The target was the Stabilization protein from Hyphomicrobiales.

Target sequence: MKIRFTRPALTDLAVLTEYIAARSPQGARHVRQRIKDALDHLSDYPMLGKQTDDPTIRRLTTIPYPYLIFYEVTDAAIIVHAVRHSARDPGSMPDA

Starting antibody Fv, numbered sequentially along each chain: VH: QVELVQSGAEVKKPGESLKISCKGSGYQGTEPSVGWVRQAPGKGLEWMGIIYIDESDTRYSPSFQGQVTISADKSISTAYLQWSSLKASDTAMYYCARNSSYSPYFFLRYWGQGTLVTVSS VL: DIALTQPASVSGSPGQSITISCTGTSSLIEGSDYISWYQQHPGKAPKLMIYEMELRRSGVSNRFSGSKSGNTASLTISGLQAEDEADYYCSSYHSDTELQVFGGGTKLTVL

Folding the sequences together gives this model.
Amino acid sequence: MKIRFTRPALTDLAVLTEYIAARSPQGARHVRQRIKDALDHLSDYPMLGKQTDDPTIRRLTTIPYPYLIFYEVTDAAIIVHAVRHSARDPGSMPDA
Amino acid sequence: QVELVQSGAEVKKPGESLKISCKGSGYQGTEPSVGWVRQAPGKGLEWMGIIYIDESDTRYSPSFQGQVTISADKSISTAYLQWSSLKASDTAMYYCARNSSYSPYFFLRYWGQGTLVTVSS
Amino acid sequence: DIALTQPASVSGSPGQSITISCTGTSSLIEGSDYISWYQQHPGKAPKLMIYEMELRRSGVSNRFSGSKSGNTASLTISGLQAEDEADYYCSSYHSDTELQVFGGGTKLTVL
């Protein structure tokens, strides 16, 4: 199943990786790759994330870096609406 | 389940005031914004404006600036559309609408059932 | 002059495909990623079908597709069915003015 991004989700990813890249370019690549790997897994298992209080939106938490991927499953694609960092521990980001 | 529940239909005379409501439910997150859409009988959809509830910030379509008041009470997850003096041309269906709390406001994913306002002598 | 133009009506036979156009300025269509399509059956609230030009809302049939070329956005409905008979509205979010803009609507008749 194809992975698509809303424009706000692309902005989320850019802001997140730029924050990390300012401190560690290698860390930014790790974050991007971790998110990509999680999305590739969603391609095969669209219902892997937990349903949110919005019945059209599911949430996947990445491991070991706790990024939150909010997405919608349609008949043709998985659409990523947002990518957020866990607010609990900024120091848990890869090279932060 | 996300739900927007609007107040019931109104029959009014020209010059009367009116305040209609749109109550959100089913969310456990922030209620970031509520928009209002007018549809006159047999006509298309018209954007009226939006309130950003946490900021209490409103943006009006130029056609409706000064014609209506959009407000909200975030403690009860309710948005309002208000007229100080109704005109016969205010006869229409009024919808509230919003996006998901997980996306910025650009698309109207959830709609209320509508409130029919009839203004006639 | 902020407007989106749609044909007043379109028609097609069951099983056929139709396209509804939505034409506007470059700031509303060509330069905007925030184009959406709504379906409205008589007496009901509008339903979001397509958002961000071509993304289908969950639960919307793959018979519905959206596209954009230049200053024209298009909604295509393939394999027409009787329940597709409704009014269809395009919309664009104009970020410079922070305004939502609706097209005039198109009545689809399935003959």
């Amino acid at each position: 199943m194809k992975i698509r991004f809303t424009r706000p989700a692309l902005t989320d990813l850019a802001v997140l990786t730029e924050y990390i890249a300012a401190r560690s370019p290698q860390g930014a690549r790790h974050v991007r790759q971790r998110i990509k790997d999680a999305l590739d897994h969603l391609s095969d298992y669209p219902m892997l994330g937990k349903q949110t209080d919005d019945p059209t939106i599911r949430r996947l938490t990445t491991i070991p870096y706790p990024y939150l991927i909010f997405y919608e499953v349609t008949d043709a694609a998985i659409i990523v609406h947002a990518v957020r960092h866990s607010a609990r521990d900024p120091g848990s980001m890869p090279d932060a | 389940q996300v739900e927007l529940v609007q107040s019931g239909a109104e029959v009014k005379k020209p010059g009367e005031s009116l305040k209609i409501s749109c109550k959100g439910s089913g969310y456990q997150g922030t209620e970031p914004s509520v928009g209002w859409v007018r549809q006159a009988p047999g006509k298309g959809l018209e954007w009226m404006g939006i309130i950003y509830i946490d900021e209490s910030d409103t943006r009006y379509s130029p056609s409706f600036q000064g014609q209506v008041t959009i407000s909200a009470d975030k403690s009860i997850s309710t948005a309002y559309l208000q007229w100080s003096s109704l005109k016969a041309s205010d006869t229409a269906m009024y919808y509230c609408a919003r996006n998901s709390s997980y996306s910025p406001y650009f698309f109207l994913r959830y709609w209320g059932q509508g409130t029919l306002v009839t203004v006639s002598s | 002059d902020i407007a989106l133009t749609q044909p007043a009506s379109v028609s097609g036979s069951p099983g056929q495909s139709i396209t509804i156009s939505c034409t506007g300025t470059s700031s509303l269509i060509e330069g905007s990623d925030y184009i959406s399509w709504y379906q409205q059956h008589p007496g009901k609230a509008p339903k979001l079908m397509i958002y961000e030009m071509e993304l289908r809302r969950s639960g919307v049939s793959n018979r519905f597709s959206g596209s954009k070329s230049g200053n024209t956005a298009s909604l295509t409905i393939s394999g027409l069915q009787a329940e597709d008979e409704a009014d269809y509205y395009c919309s664009s979010y104009h970020s410079d003015t922070e305004l939502q803009v609706f097209g005039g609507g198109t009545k689809l008749t399935v003959l």

Every structure and effect described here was computed, and none was confirmed by experiment.

## Candidate 1

Heavy-chain Ser100Leu plus Arg109Glu, both in CDR-H3, was predicted to reduce affinity compared with the starting Fv, which remained the working design. Ser100 had hydrogen-bonded to target Asp54, and Arg109 had formed a salt bridge with target Glu72. The mutant could not be placed reliably, but leucine has no hydroxyl and glutamate would face another acid, so both interactions were probably lost.

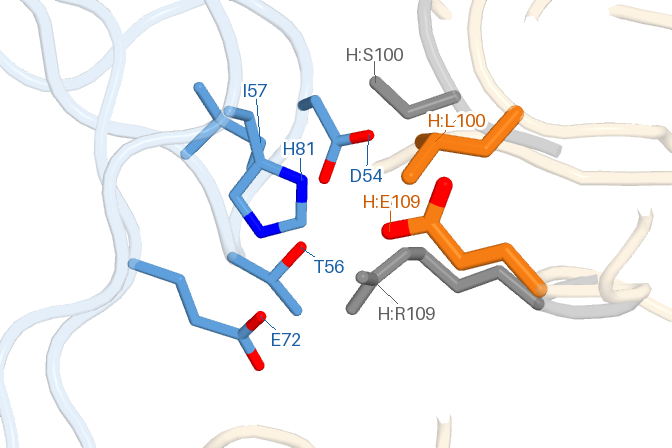
Heavy-chain Ser100Leu and Arg109Glu overlaid on the earlier pose near target Asp54 and Glu72, with old side chains gray, new ones orange and target residues blue. Each close-up shows one of several predicted models, with close polar atoms joined by dashes; the text follows the consensus of the predictions, so the two can differ.

## Candidate 2

Heavy-chain Tyr102Phe (CDR-H3) with light-chain Arg57Ile (CDR-L2) was a predicted loss for binding. Tyr102 had packed against target Thr52, Asp54, Ile57 and Phe70 and hydrogen-bonded to Asp53, whereas light-chain Arg57 had only grazed target Glu72 and Thr74. Phenylalanine keeps the ring but drops the hydroxyl, a plausible cost. With two mutations and no dependable pose, though, neither could be singled out.

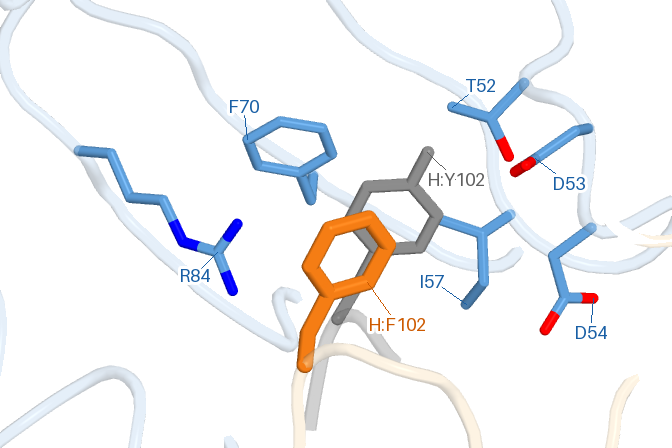
Heavy-chain Tyr102Phe overlaid on the earlier pose near target Asp53, Ile57 and Phe70.

## Candidate 3

Modelled affinity after heavy-chain Tyr110Arg stood below that of the working design. This CDR-H3 tyrosine had both rested against target Asp54 and hydrogen-bonded to it. Arginine beside an aspartate looks attractive on paper, but no clear binding geometry emerged. Opposite charge apparently could not replace the fit of the ring and its hydrogen bond.

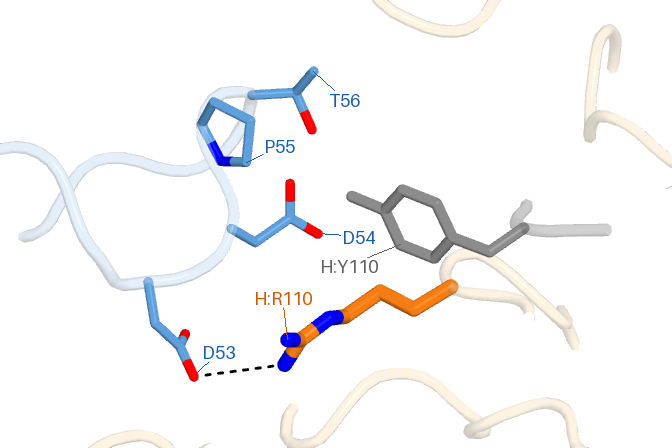
Heavy-chain Tyr110Arg beside target Asp53, Asp54, Pro55 and Thr56.

## Candidate 4

On its own, heavy-chain Arg109Glu was computed to be affinity-reducing. The new contacts were uncertain, but reversing the charge would turn the salt bridge with target Glu72 into a repulsion. This half of candidate 1 was therefore enough to hurt by itself.

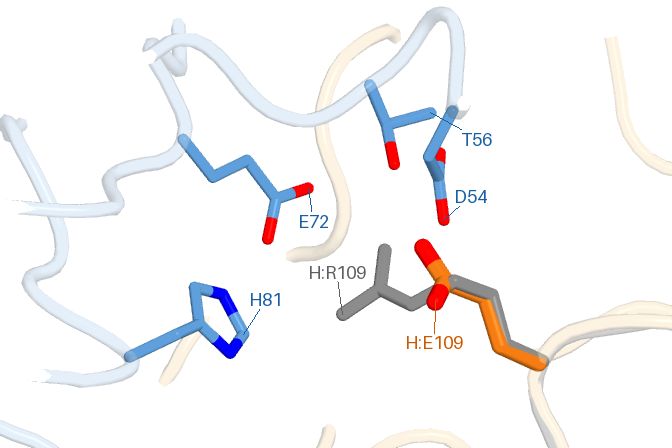
Heavy-chain Arg109Glu superimposed on the earlier pose near target Thr56 and Glu72.

## Candidate 5

Heavy-chain Tyr102Asp was predicted to lower affinity relative to the working design. No trustworthy pose resulted. Aspartate is probably too short to cover target Ile57 and Phe70 as the ring had, and it would bring negative charge close to target Asp53 and Asp54.

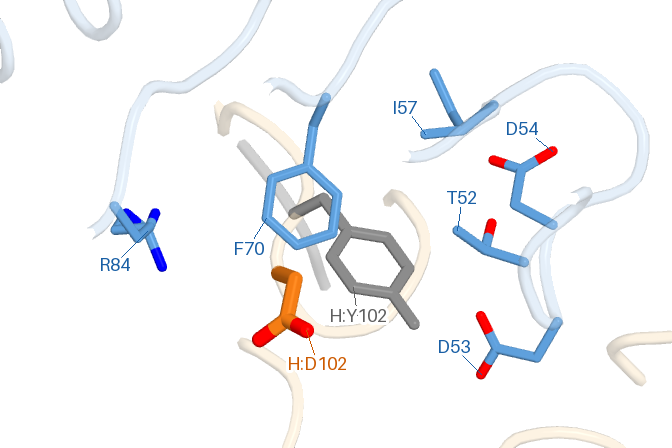
Heavy-chain Tyr102Asp among target Asp53, Asp54, Ile57 and Phe70.

## Candidate 6

Light-chain Glu54Asp with Leu55Asp, both in CDR-L2, was a modelled loss for binding. Glu54 had made a salt bridge with target Arg4, and Leu55 had lain against target Arg4 and Ile79. The mutant's placement was unresolved. The first mutation kept its charge, while the second put an acid at a hydrophobic contact, making it the likelier culprit on chemical grounds alone.

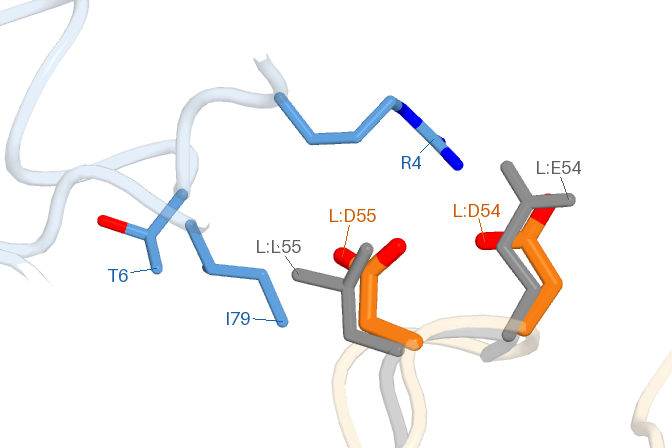
Light-chain Glu54Asp and Leu55Asp overlaid on the earlier pose near target Arg4, Thr6 and Ile79.

## Candidate 7

Predicted affinity after heavy-chain Ser101Pro stood above that of the working design, and the mutation was carried forward. Serine had only brushed target Arg84, and proline made similarly faint contact with target Asp54 and Arg84, so the contacts did not explain the gain. Proline restricts the backbone and may have held CDR-H3 in a shape that suited its neighbours, heavy-chain Ser100 and Tyr102.

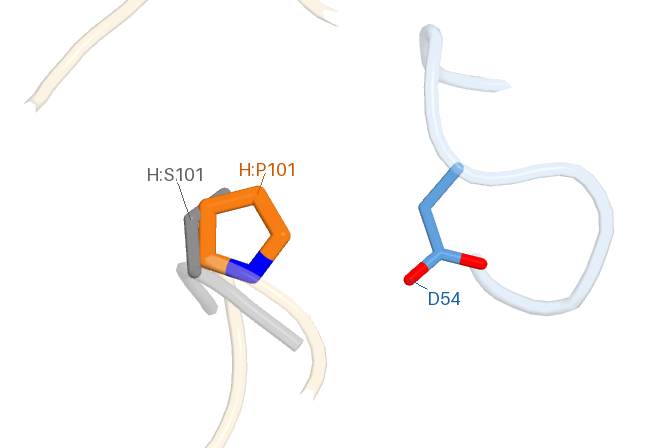
Heavy-chain Ser101Pro beside target Asp54.

## Candidate 8

Heavy-chain Pro101Leu with Phe106Trp came out as strongly affinity-reducing in the prediction. Pro101 had touched the target only lightly, and Phe106, also in CDR-H3, had no consistent contact in the working design. The mutant had no reliable pose. Losing proline's rigidity, adding bulk, or both may have disturbed the loop.

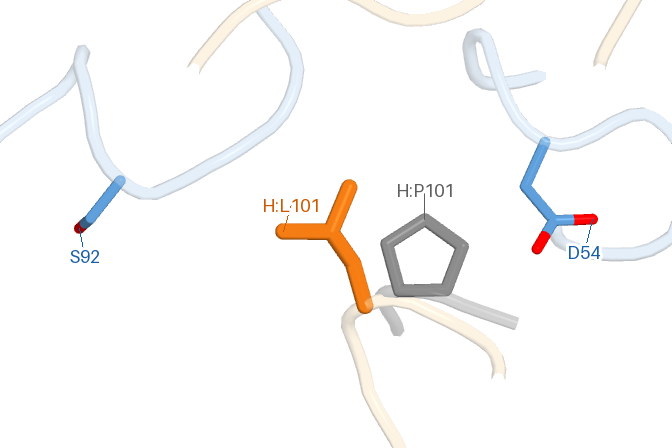
Heavy-chain Pro101Leu with target Asp54 and Ser92.

## Candidate 9

Heavy-chain Ser100Lys was predicted to reduce affinity sharply against the working design. Lysine could in principle pair with target Asp54, the serine's hydrogen-bond partner, yet no convincing complex formed. The site probably had room for a short hydroxyl side chain but not a long charged one.

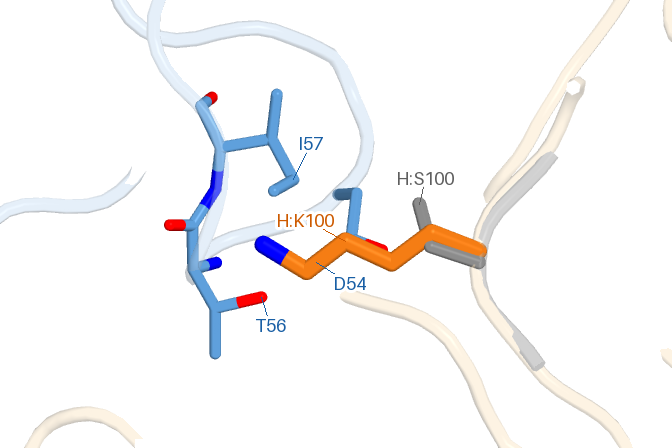
Heavy-chain Ser100Lys laid over the earlier pose near target Asp54, Thr56 and Ile57.

## Candidate 10

Heavy-chain Tyr102Asp combined with Arg109Glu was a large predicted loss for binding. Each had already been unfavorable alone. Their new positions were uncertain, but together they removed the ring and the salt bridge, and presumably presented two more acids to target Asp53, Asp54 and Glu72.

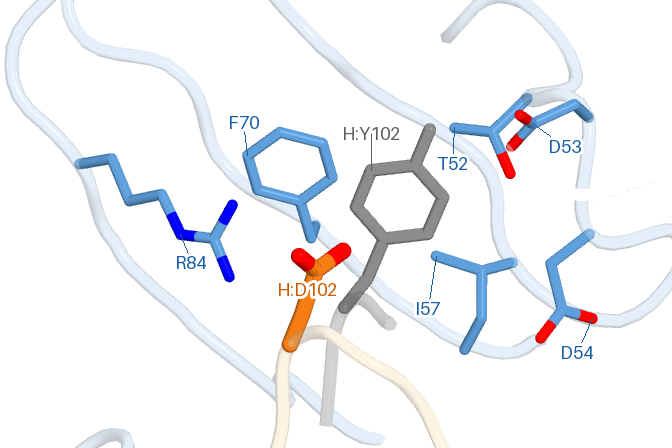
Heavy-chain Tyr102Asp superimposed on the earlier pose near target Asp53, Asp54 and Phe70.

## Candidate 11

Computed affinity after heavy-chain Tyr102Val fell far below that of the working design. Valine adds no charge, so repulsion could not be the whole story at this position. Although its contacts were undetermined, a small branched side chain seemed unable to match tyrosine's spread across target Thr52, Asp53, Asp54, Ile57 and Phe70.

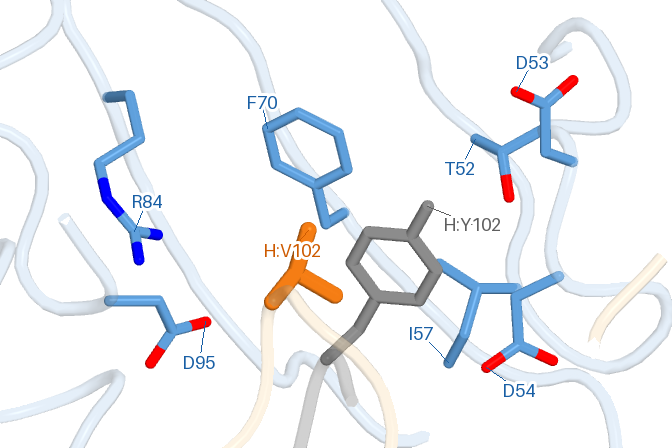
Heavy-chain Tyr102Val among target Thr52, Asp53, Ile57 and Phe70.

## Candidate 12

The prediction classed light-chain Ser58Arg, in CDR-L2, as affinity-reducing. Serine had hydrogen-bonded to target Glu72 through both backbone and side chain, while nestling against Glu72 and Thr74. The arginine version could not be positioned with confidence. Its bulk likely disrupted that close fit despite the complementary charge.

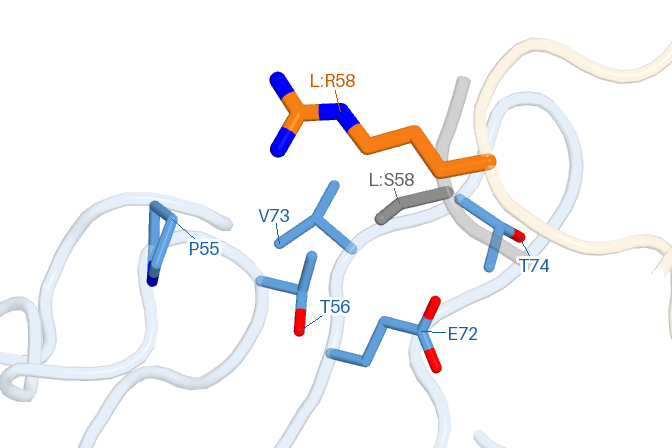
Light-chain Ser58Arg beside target Glu72, Val73 and Thr74.

## Candidate 13

Heavy-chain Ser100Gly with light-chain Tyr51Leu was expected to weaken affinity greatly relative to the working design. Tyr51, a framework residue, had hydrogen-bonded to target Glu72 and His81 and packed against Ile79 and His81. Leucine cannot make those side-chain hydrogen bonds, and glycine lacks the hydroxyl that had reached target Asp54. No firm pose emerged, and the two effects could not be separated.

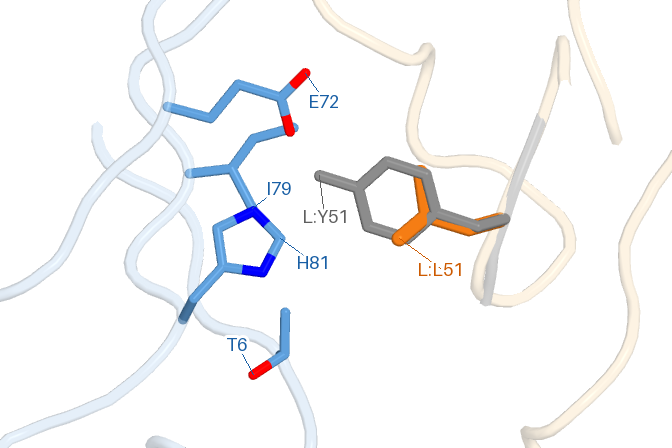
Light-chain Tyr51Leu overlaid on the earlier pose near target Glu72, Ile79 and His81.

## Candidate 14

Heavy-chain Ser100Glu was a large computed loss for binding. The geometry was unresolved, but the mutation replaced a hydrogen-bond donor to target Asp54 with a longer acid. Since lysine had also fared badly, size and the missing hydroxyl offered a better explanation than charge alone.

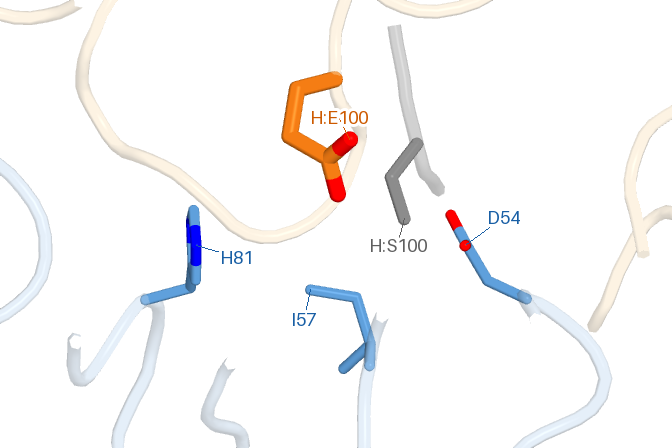
Heavy-chain Ser100Glu laid over the earlier pose near target Asp54, Ile57 and His81.

## Candidate 15

Predicted affinity after heavy-chain Tyr102Thr stood far below that of the working design. Again there was no dependable pose. Threonine has a hydroxyl, but probably holds it too near the backbone to mimic tyrosine's bond to target Asp53, and it has no ring to cover target Ile57 and Phe70.

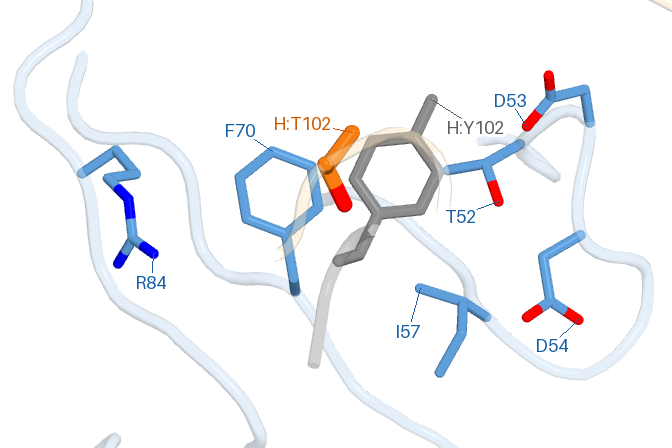
Heavy-chain Tyr102Thr among target Asp53, Asp54, Ile57 and Phe70.

## Candidate 16

Light-chain Arg56Leu, in CDR-L2, was modelled as strongly affinity-enhancing and joined heavy-chain Ser101Pro in the working design. Arginine had formed a salt bridge with target Asp75, whereas leucine packed across target Thr74, Asp75 and Ala76. Contacts also appeared between light-chain Leu55 and target Thr6, and between light-chain Asn62 and target Asp75.

Surface salt bridges often contribute little because both partners must shed water to form them. A compact nonpolar side chain may have let this region settle more snugly against the target loop.

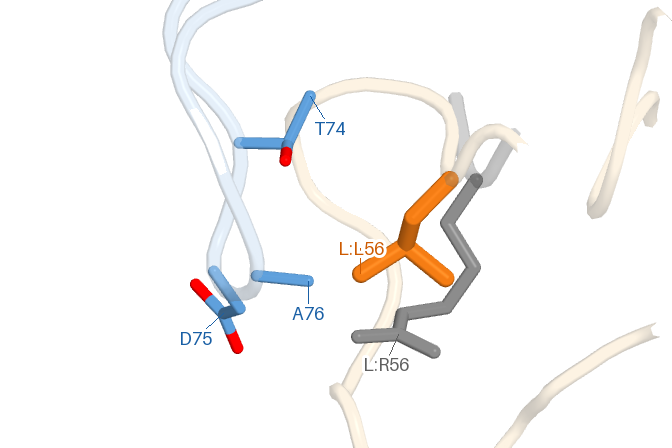
Light-chain Arg56Leu beside target Thr74, Asp75 and Ala76.

## Candidate 17

Heavy-chain Gly29Ser with light-chain Glu54Asp was predicted to enhance affinity over the working design, and both were kept. Heavy-chain position 29, in CDR-H1, had no persistent target contact just before or after the mutation. Light-chain Asp54 retained the salt bridge to target Arg4 but lost glutamate's packing against it. These contacts did not account for the gain, and neither mutation could take sole credit. The result did add to the suspicion that Leu55Asp had been the problem in candidate 6.

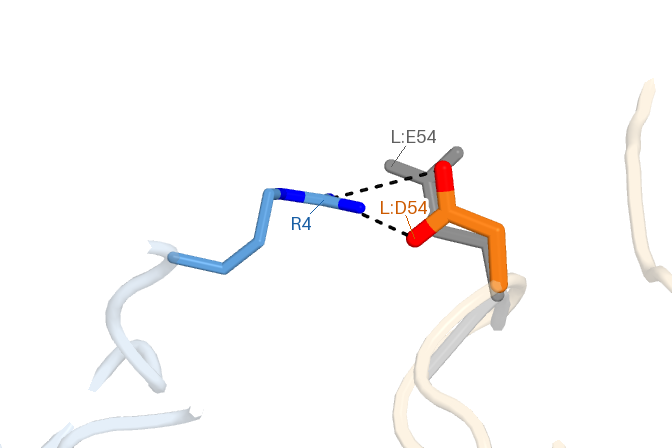
Light-chain Glu54Asp beside target Arg4.

## Candidate 18

Light-chain Asp33Glu with Leu56Ile was a predicted loss for binding, and neither was kept. In CDR-L1, Glu33 preserved aspartate's packing and salt bridge with target Arg7. Ile56, however, only skimmed target Thr74, Ala76 and Ile79, although light-chain Ser58 gained packing against target Thr74. Isoleucine branches nearer the backbone and may have fitted the loop less well than leucine, but it was not tested alone.

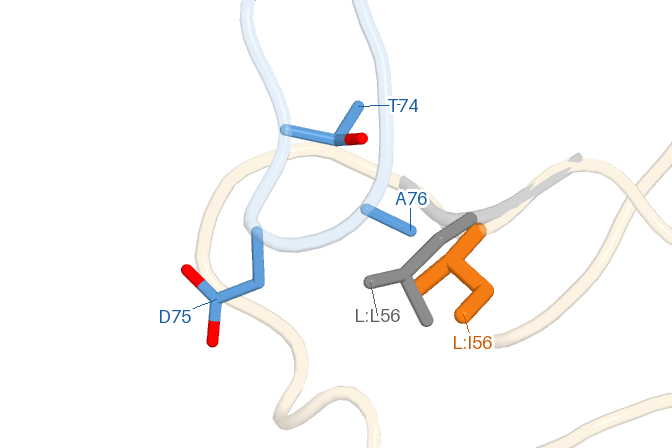
Light-chain Leu56Ile beside target Thr74, Asp75 and Ala76.

## What the predictions favored

The best design was candidate 17, carrying heavy-chain Gly29Ser and Ser101Pro with light-chain Glu54Asp and Arg56Leu. It was predicted to bind far better than the starting Fv, and its interface was modelled with moderate confidence.

Final sequence: VH: QVELVQSGAEVKKPGESLKISCKGSGYQSTEPSVGWVRQAPGKGLEWMGIIYIDESDTRYSPSFQGQVTISADKSISTAYLQWSSLKASDTAMYYCARNSPYSPYFFLRYWGQGTLVTVSS VL: DIALTQPASVSGSPGQSITISCTGTSSLIEGSDYISWYQQHPGKAPKLMIYEMDLLRSGVSNRFSGSKSGNTASLTISGLQAEDEADYYCSSYHSDTELQVFGGGTKLTVL

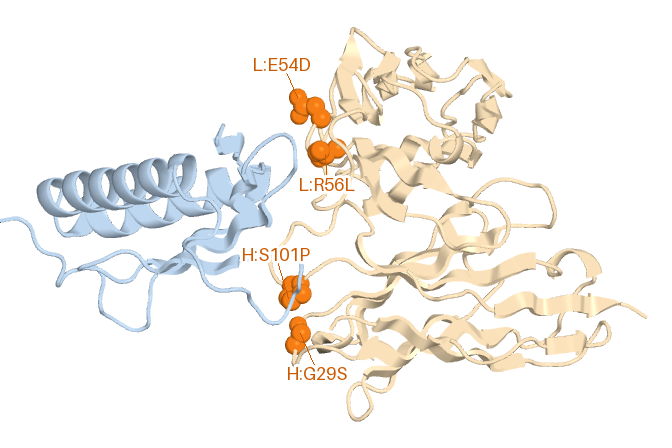
The final complex, with the target pale blue, the binder pale orange and side chains that differ from the start as orange spheres.

On the heavy chain, the predictions favored a CDR-H3 that met the target's acids with well-fitted partners: a small hydroxyl at Ser100 and a tyrosine at 110 for target Asp54, and a positive Arg109 for target Glu72. Heavy-chain position 102 preferred tyrosine, which combined broad packing with a hydrogen bond to target Asp53. Proline suited heavy-chain position 101, whose backbone hydrogen-bonded to target Arg84 in the final model.

On the light chain, the clearest preference was leucine at 56 against target Thr74 to Ala76, with a small Ser58 beside target Glu72. Less direct evidence, from paired mutations and contacts, supported light-chain Tyr51 and a hydrophobic Leu55 against target Ile79, and acids at light-chain 33 and 54 facing target Arg7 and Arg4.

The predictions argued against adding acids opposite target Asp53, Asp54 or Glu72, and against shrinking heavy-chain Tyr102. They also disfavored replacing a close-fitting serine or tyrosine with lysine or arginine merely because a target acid lay nearby.